# Reading a minibinder interface on a fungal PUM-HD protein

The target is a PUM-HD domain-containing protein from Orbilia oligospora, possibly a single domain of it: MERGVACDWGYLVDRVVMQNDQGASVFLQHKLKDFDHPEHKIEIINAIVDKAFPLMTNRFGNFLVQRCFEYGEPYHVEAMMKLIKNRVVQLSMDAFGCHVIQRALDTVPEPFKVMIIQELLHRIPETVMHRCKLPIPWSAIIGLELI

The starting design is a 64-residue minibinder: SEEKLKKLNEHFEKLDKMLDKYDEKYYALNDYPGEDSQEKFDKMMKEKNEEMEKLKKIFDEIIA

The two are predicted to dock like this:
């Protein structure tokens, strides 16, 4: 059982989502950096993306999603951006999801970054007082009279 | 109005500083959690939420 379970990345992701298992989250992040077994990287990221949205709002899971933006393939980023679309403001208001939005803004290609910014700007002034720092200077926001 | 614009700029500077402060604390607690990290996290979140509410009231007064 443990040999099969030890290689079951989906099981560990489920422990993070359902049981707030910090140890599982730290273990998965460590394995993403395991240069002796680079094949594990893709398998782990696939498992994270499969449960990405509930992970984004999880105390320990949001770090897993952030690692996917840093280490994932372009198609992983596309999958995560599809999940984020139309939910940027919701995530930016979340205690943990706001850090996922910040990481995405730091790492994603320009078209996705524009999409994130457009959703945030659409909900000003609400997004001004959210947990997420806006990536646009306040002088520009005031000058555009969005407030 | 120049007075309203000045107040908005001062408000957003305070907001940005407050967010930076709590972002630093957030990553410190969640990257290196200790045995009592949940209690420290809950306290940090309570303090942040209280400061957010104060800034929200100030914002609402400025734009009223």
């Amino acid at each position: 059982m443990e040999r099969g379970v030890a290689c079951d990345w989906g099981y560990l992701v489920d422990r993070v989502v359902m049981q707030n298992d910090q140890g599982a989250s730290v273990f998965l992040q460590h394995k993403l950096k395991d240069f002796d077994h680079p094949e594990h990287k893709i398998e782990i990221i696939n498992a994270i993306v499969d449960k990405a949205f509930p992970l984004m709002t999880n105390r320990f899971g949001n770090f897993l999603v952030q690692r996917c933006f840093e280490y994932g393939e372009p198609y992983h980023v596309e999958a995560m951006m599809k999940l984020i679309k139309n939910r940027v403001v919701q995530l930016s208001m979340d205690a943990f999801g706001c850090h996922v939005i910040q990481r995405a803004l730091d790492t994603v290609p320009e078209p996705f970054k524009v999409m994130i910014i457009q959703e945030l700007l659409h909900r000003i002034p609400e997004t001004v007082m959210h947990r997420c720092k806006l990536p646009i200077p306040w002088s520009a926001i005031i000058g555009l009279e969005l407030i | 109005s120049e007075e309203k614009l000045k107040k908005l700029n001062e408000h957003f500077e305070k907001l940005d500083k407050m967010l930076d402060k709590y972002d630093e604390k957030y990553y410190a607690l969640n990257d290196y959690p200790g045995e009592d990290s949940q209690e420290k996290f809950d306290k940090m979140m309570k303090e942040k939420n209280e400061e957010m509410e104060k800034l929200k009231k100030i914002f609402d007064e400025i734009i009223a």

The binder lays two helices across a mostly helical site. At one end, the target offers the rings of F63, F96 and H99, with R59 and N62 nearby. Further along comes a target loop running from M129 to K133, then a hydrophobic patch that includes V128, W138 and I142.

All structures and binding outcomes here are computed, not measured. Each variant is built on the best design so far, called the reference, and compared with it. Replacements are always in the binder.

## 1. L19D

Binder L19, in helix 1, rests against target K133. Can the L19D variant out-bind the reference?

Result: No, it is predicted to tie, so the starting design remains the reference. The aspartate only grazes target R131 and K133, and binder N49 loses its hydrogen bond to R131. No salt bridge forms, which may explain why the added charge earns nothing.

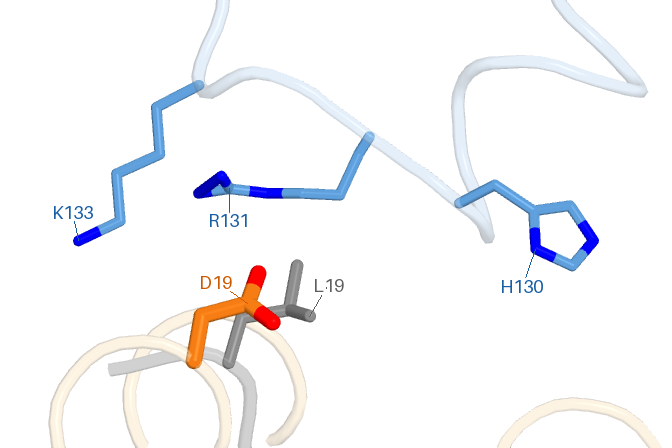
L19D near target H130, R131 and K133, with the old side chain in gray, the new one in orange and target residues in blue. In every panel, a dashed line is a polar contact in that particular model; the text follows the consensus of the predictions, so the two can differ.

## 2. F12W and Q38Y

Binder F12, in helix 1, sits against target V128, W138, I142 and I147. Binder Q38, in helix 2, hydrogen-bonds to target R59. Is the pair F12W and Q38Y positive, negative or null for affinity?

Result: Negative, the prediction suggests, and neither is kept. The variant has no reliable modelled placement on the target. Both new side chains are larger, so crowding is plausible, but either could be responsible.

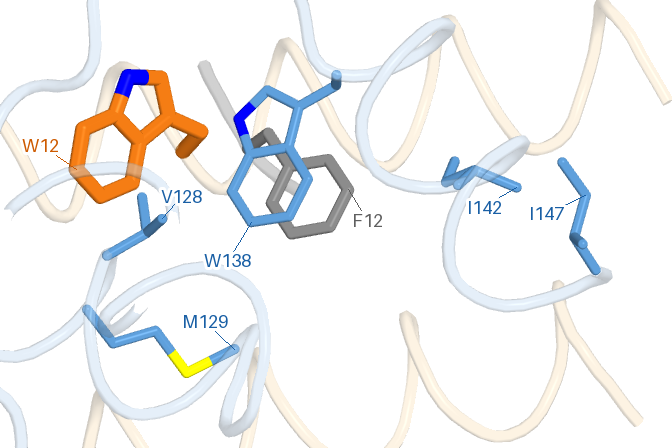
F12W with target V128, M129, W138, I142 and I147.

## 3. S37K

Binder S37, in helix 2, just brushes target R59. What is the binding outcome of S37K?

Result: A predicted reduction, so serine stays. The pose is too uncertain to yield contacts. One possibility is that a long, positive lysine is unwelcome beside the target's arginine.

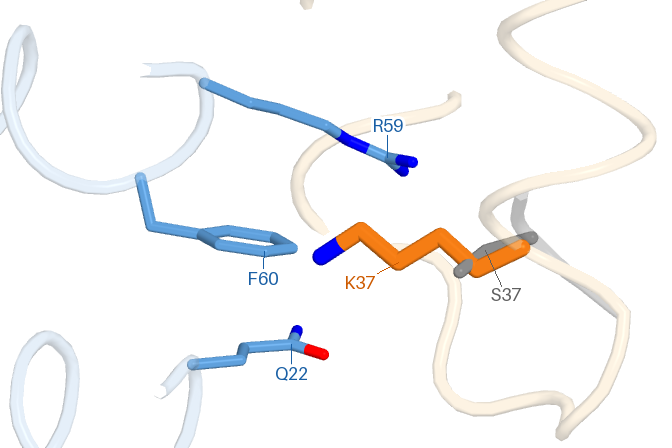
S37K, laid onto the earlier design's pose, near target Q22, R59 and F60.

## 4. Y26S and F41L

Binder Y26, in helix 1, hydrogen-bonds to target N62 and lies against F63 and H99. Binder F41, in helix 2, contacts target R59 and F96. What do Y26S and F41L mean for target engagement?

Result: Engagement is predicted to weaken, and both are dropped. No dependable pose emerges. Removing both rings probably costs packing against the target's aromatic patch, though their effects cannot be separated.

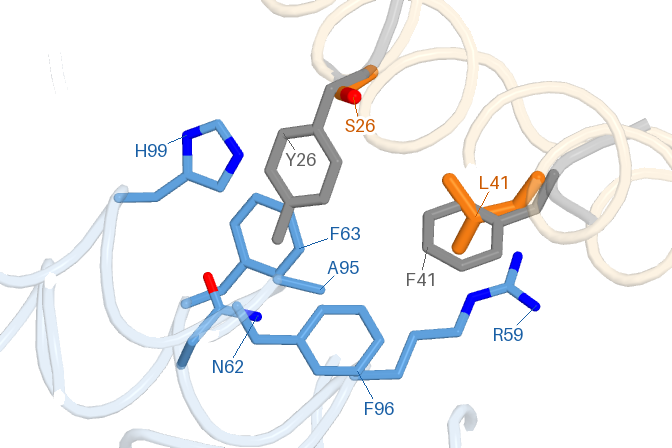
Y26S and F41L, overlaid on the earlier design's pose, with target R59, N62, F63, F96 and H99.

## 5. L8M

Binder L8, in helix 1, makes only glancing contact with target I142. Can the L8M variant bind more tightly than the reference?

Result: No, the computed outcome is a tie, and leucine stays. Methionine settles against target I142 and I147, but binder D16 and F59 lose packing with target W138 and M129, respectively. The gains and losses may cancel.

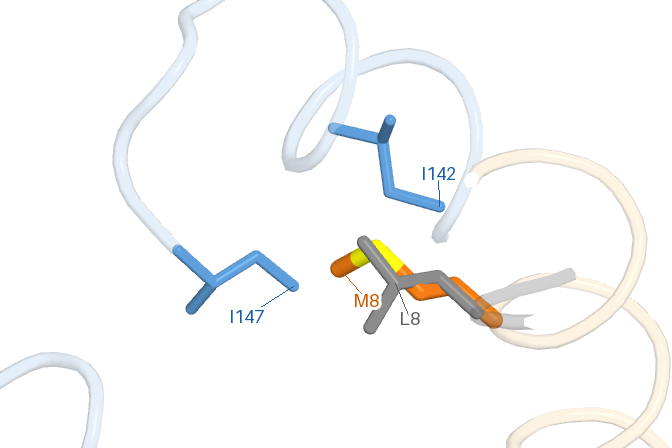
L8M beside target I142 and I147.

## 6. D31L and M52Y

Binder D31, in helix 1, has no lasting contact with the target. Binder M52, in helix 2, leans on target M129. Do D31L and M52Y together rate as positive, negative or null for affinity?

Result: Most likely null, as modelled, so the reference is unchanged. Binder L31 also lacks a steady partner, while Y52 touches target M129 and R131 and hydrogen-bonds to the M129 backbone. Losses elsewhere, including the hydrogen bond from binder D16 to target W138, may offset this, or D31L may carry its own cost.

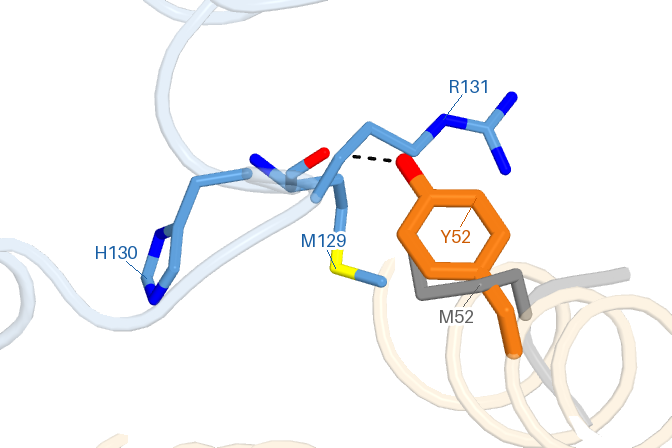
M52Y beside target M129, H130 and R131.

## 7. H11F and M52Y

Binder H11, in helix 1, and M52, in helix 2, both touch target M129. What happens to binding with H11F and M52Y?

Result: A large predicted improvement, and this variant becomes the reference. Binder F11 keeps the M129 contact, and Y52 again reaches target R131 and the M129 backbone. Binder D23 also gains a hydrogen bond to target Q102.

Phenylalanine is less polar than histidine and plausibly suits a methionine better. It is tempting to credit H11F alone, but variant 6 also carried D31L, so the gain belongs to the pair.

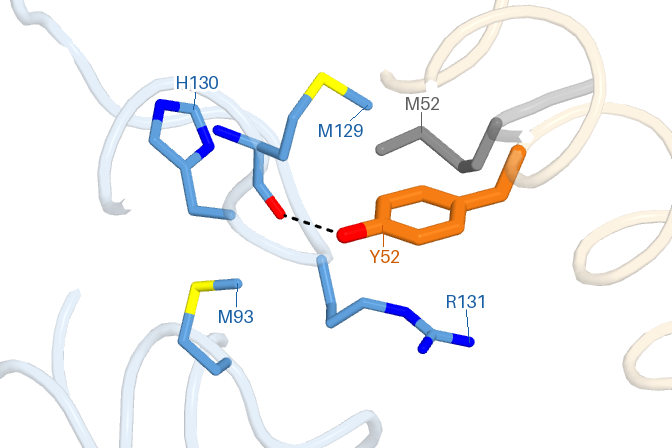
M52Y with target M93, M129, H130 and R131.

## 8. L55M

Binder L55, in helix 2, hardly reaches target M129. What consequence would you predict for target engagement from L55M?

Result: Weaker engagement is expected, so leucine stays. Methionine makes the same marginal contact, and the shifts elsewhere do not explain the drop.

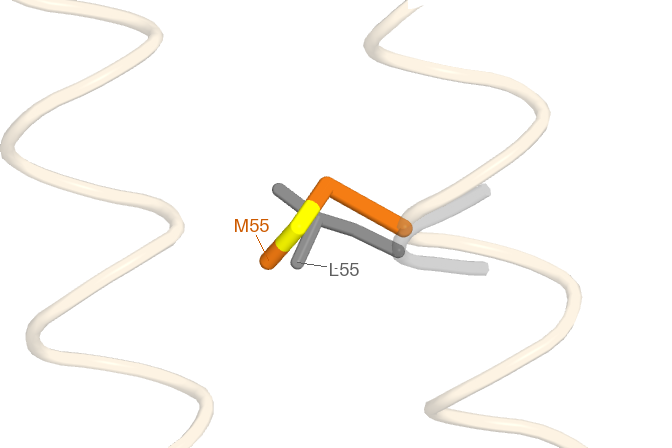
L55M, with no target residue close enough to be drawn.

## 9. Y52L

Binder Y52 lies against target M129 and R131 and hydrogen-bonds to the M129 backbone. Can the Y52L variant out-bind the reference?

Result: No, it is predicted to fall far short, and tyrosine stays. Leucine retains the R131 contact but loses both the packing and the hydrogen bond with M129. This single replacement shows that Y52 matters in the current reference, probably because its ring covers the loop while holding a hydroxyl within reach of the backbone.

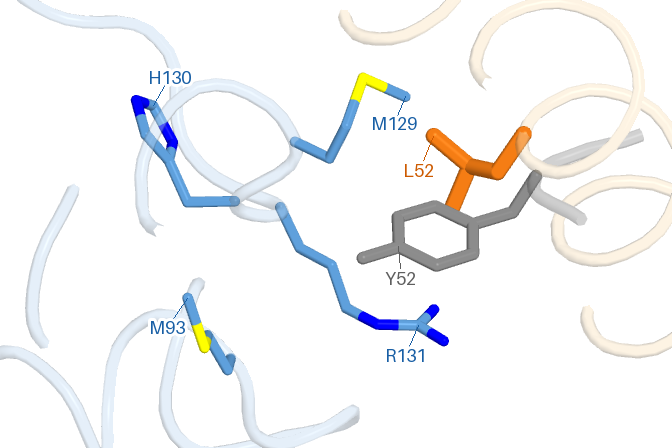
Y52L with target M93, M129, H130 and R131.

## 10. D42E and Y52N

Binder D42, in helix 2, forms a salt bridge with target R59, while binder Y52 engages target M129 and R131. Are D42E and Y52N jointly positive, negative or null for affinity?

Result: Strongly negative in the prediction, and neither is kept. Binder E42 loses the salt bridge despite keeping the charge. Binder N52 touches target M129 but misses its backbone and R131. Side-chain length may matter at both positions, although the loss cannot be divided between them.

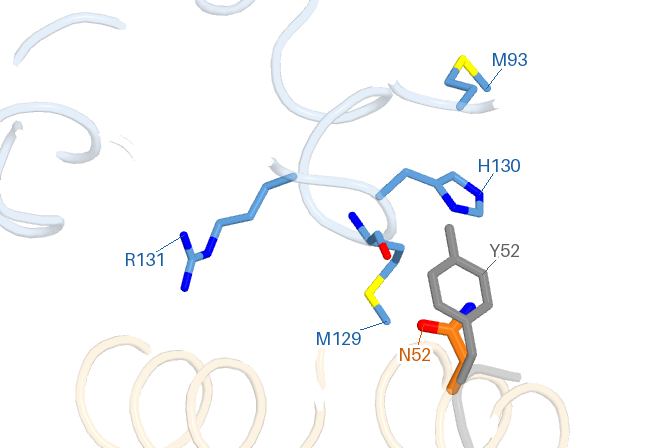
Y52N near target M93, M129, H130 and R131.

## 11. F12R

Binder F12 now nestles against target V128, W138 and S139. What is the binding outcome of F12R?

Result: A large computed reduction, so phenylalanine stays. Arginine still touches target W138 and hydrogen-bonds to the backbones of V128, H130 and C132. However, binder L19 loses its packing with target C132 and K133, and binder D23 loses its bond to target Q102. The new bonds probably cannot repay those losses and the cost of putting a charge on a hydrophobic patch.

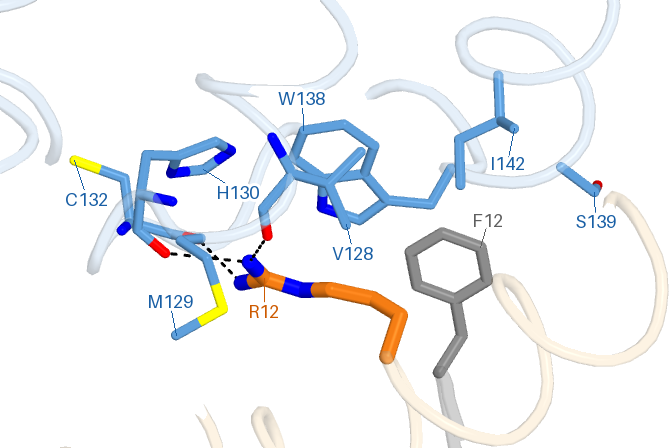
F12R among target V128, H130, C132, W138 and S139.

## 12. Y26I and F41L

Binder Y26 now contacts target F63, F96 and H99 and hydrogen-bonds to N62 and the R59 backbone. Binder F41 rests on target R59 and F60. How do Y26I and F41L affect target engagement?

Result: Predicted engagement is far weaker, and both are discarded. Binder I26 keeps only target F63, and binder L41 only target R59. Both replacements are hydrophobic, so greasiness alone seems insufficient for at least one of these positions.

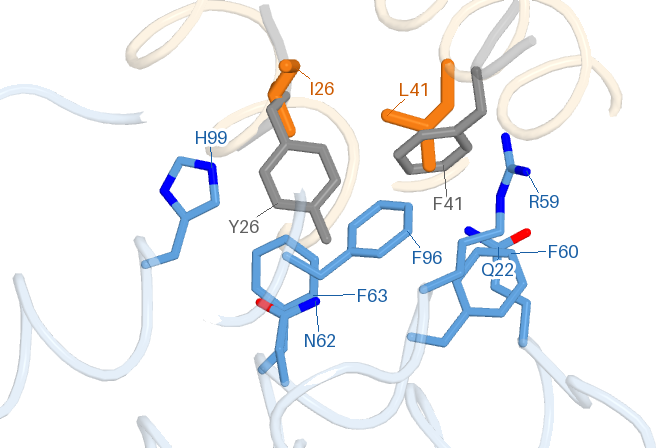
Y26I and F41L with target R59, F60, N62, F63, F96 and H99.

## 13. Y26F

Binder Y26 combines ring packing against target F63, F96 and H99 with hydrogen bonds to N62 and the R59 backbone. Can the Y26F variant beat the reference?

Result: Yes, it is predicted to bind better, and it becomes the reference. Phenylalanine gives up the hydrogen bonds but keeps the aromatic neighbours and rests against target N62. Binder L8, P33 and S37 gain contacts with target L146, V26 and Q22, respectively. The ring appears to be the useful part, while the hydroxyl may have cost more to strip of water than its bonds returned.

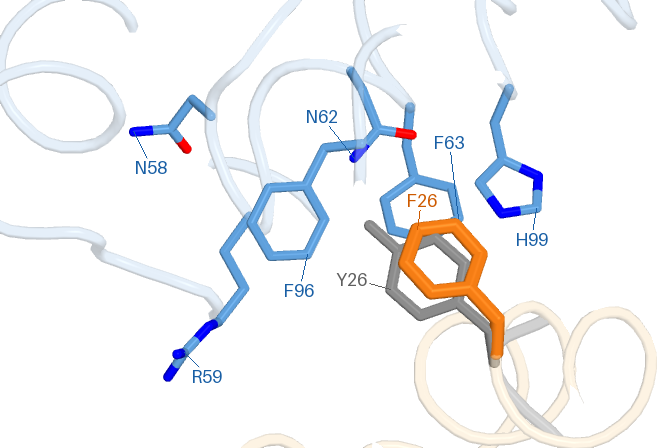
Y26F among target R59, N62, F63, F96 and H99.

## 14. F26R and E53R

Binder F26 sits against target N62, F63, F96 and H99. Binder E53, in helix 2, skims target R131. Would you rate F26R with E53R as positive, negative or null for affinity?

Result: Strongly negative, as computed, so the reference stands. Binder R26 hydrogen-bonds to target N62 and H99 but loses F96, and binder R53 finds no stable contact. Charge in the aromatic patch, repulsion near target R131, or both could explain the loss.

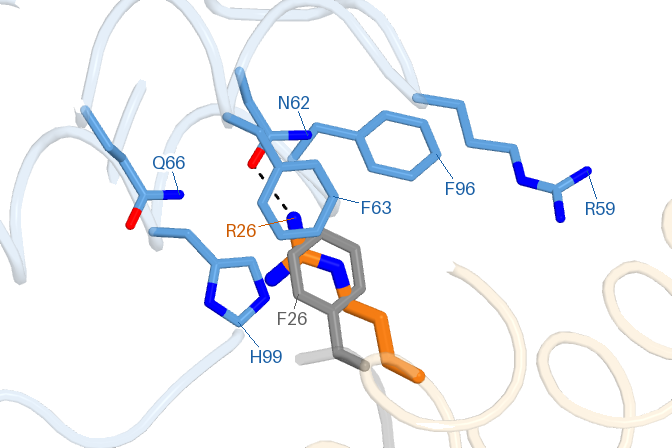
F26R with target N62, F63, Q66, F96 and H99.

## 15. F41V

Binder F41 lies against target R59 and F60. What does F41V do to binding?

Result: No meaningful shift is predicted, and phenylalanine stays. Valine keeps both contacts and adds target F96, so a ring seems optional here. This points toward position 26 as the cause of the losses in variants 4 and 12, although F41L was never tried alone.

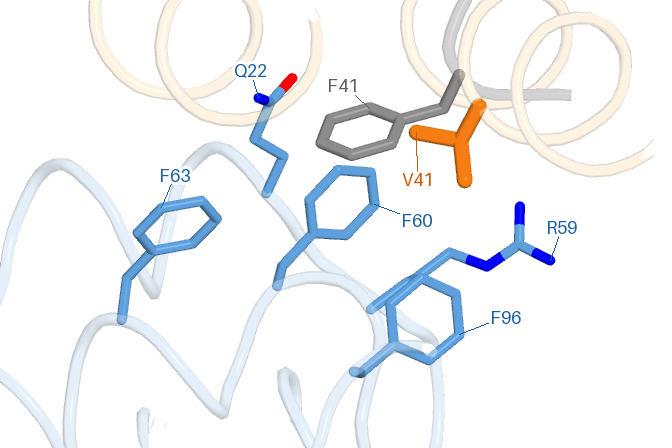
F41V near target R59, F60 and F96.

## 16. F11W

Binder F11 rests on target M129. What consequence does F11W have for target engagement?

Result: Much weaker engagement is predicted, so phenylalanine stays. Tryptophan keeps target M129 and adds V128, but distant binder residues S37 and Q38 lose their hydrogen bonds to target Q22 and R59. The larger ring may nudge the whole binder out of position.

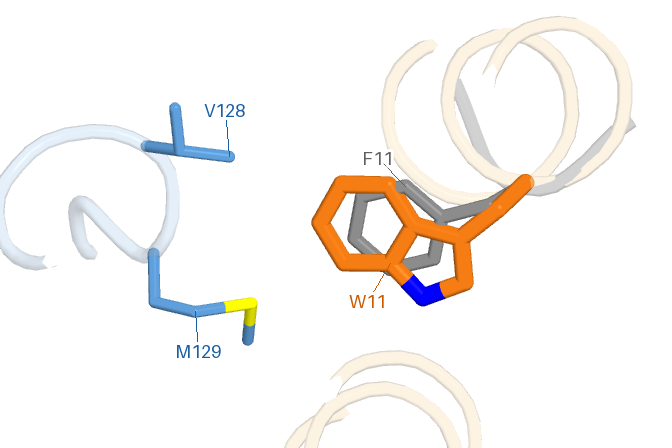
F11W beside target V128 and M129.

## The best design

Variant 13 is the overall best. It carries H11F, Y26F and M52Y and is predicted to bind far better than the starting design, with a confidently modelled interface.

Its sequence is: SEEKLKKLNEFFEKLDKMLDKYDEKFYALNDYPGEDSQEKFDKMMKEKNEEYEKLKKIFDEIIA

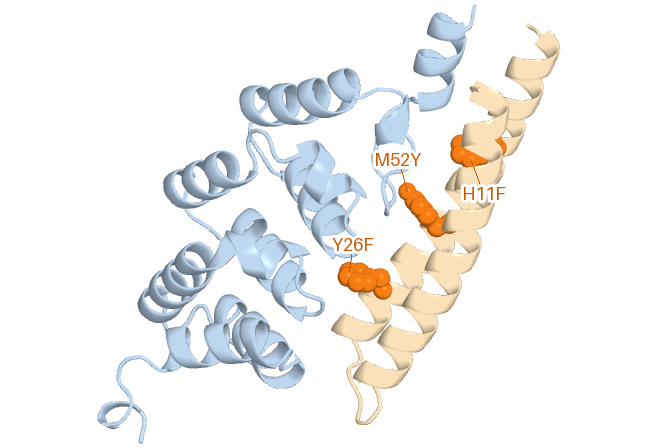
The final complex, with the target in pale blue, the binder in pale orange and the side chains from H11F, Y26F and M52Y as orange spheres.

## What this target wants from a binder

The predictions favor aromatic side chains of the appropriate size at binder positions 11, 12, 26 and 52. Around target M129, they favor phenylalanine at 11 together with tyrosine at 52, which can reach the loop backbone. Phenylalanine also suits position 12, against target V128 and W138, and position 26, where it outperforms tyrosine among target F63, F96 and H99.

Polar contacts surround these rings in the best model: binder D16 and D20 pair with target K133, binder D23 and Y27 with target Q102, and binder Q38 and D42 with target R59. Their individual worth is untested. There is some latitude at binder positions 8, 19 and 41, which tolerate methionine, aspartate and valine, respectively.

The predictions argue against tryptophan at binder position 11, arginine at 12, lysine at 37, leucine at 52 and methionine at 55. Losing the ring at 26 also looks costly, though that evidence comes from paired replacements. Above all, they favor keeping a well-fitted ring over trading it for extra hydrogen bonds.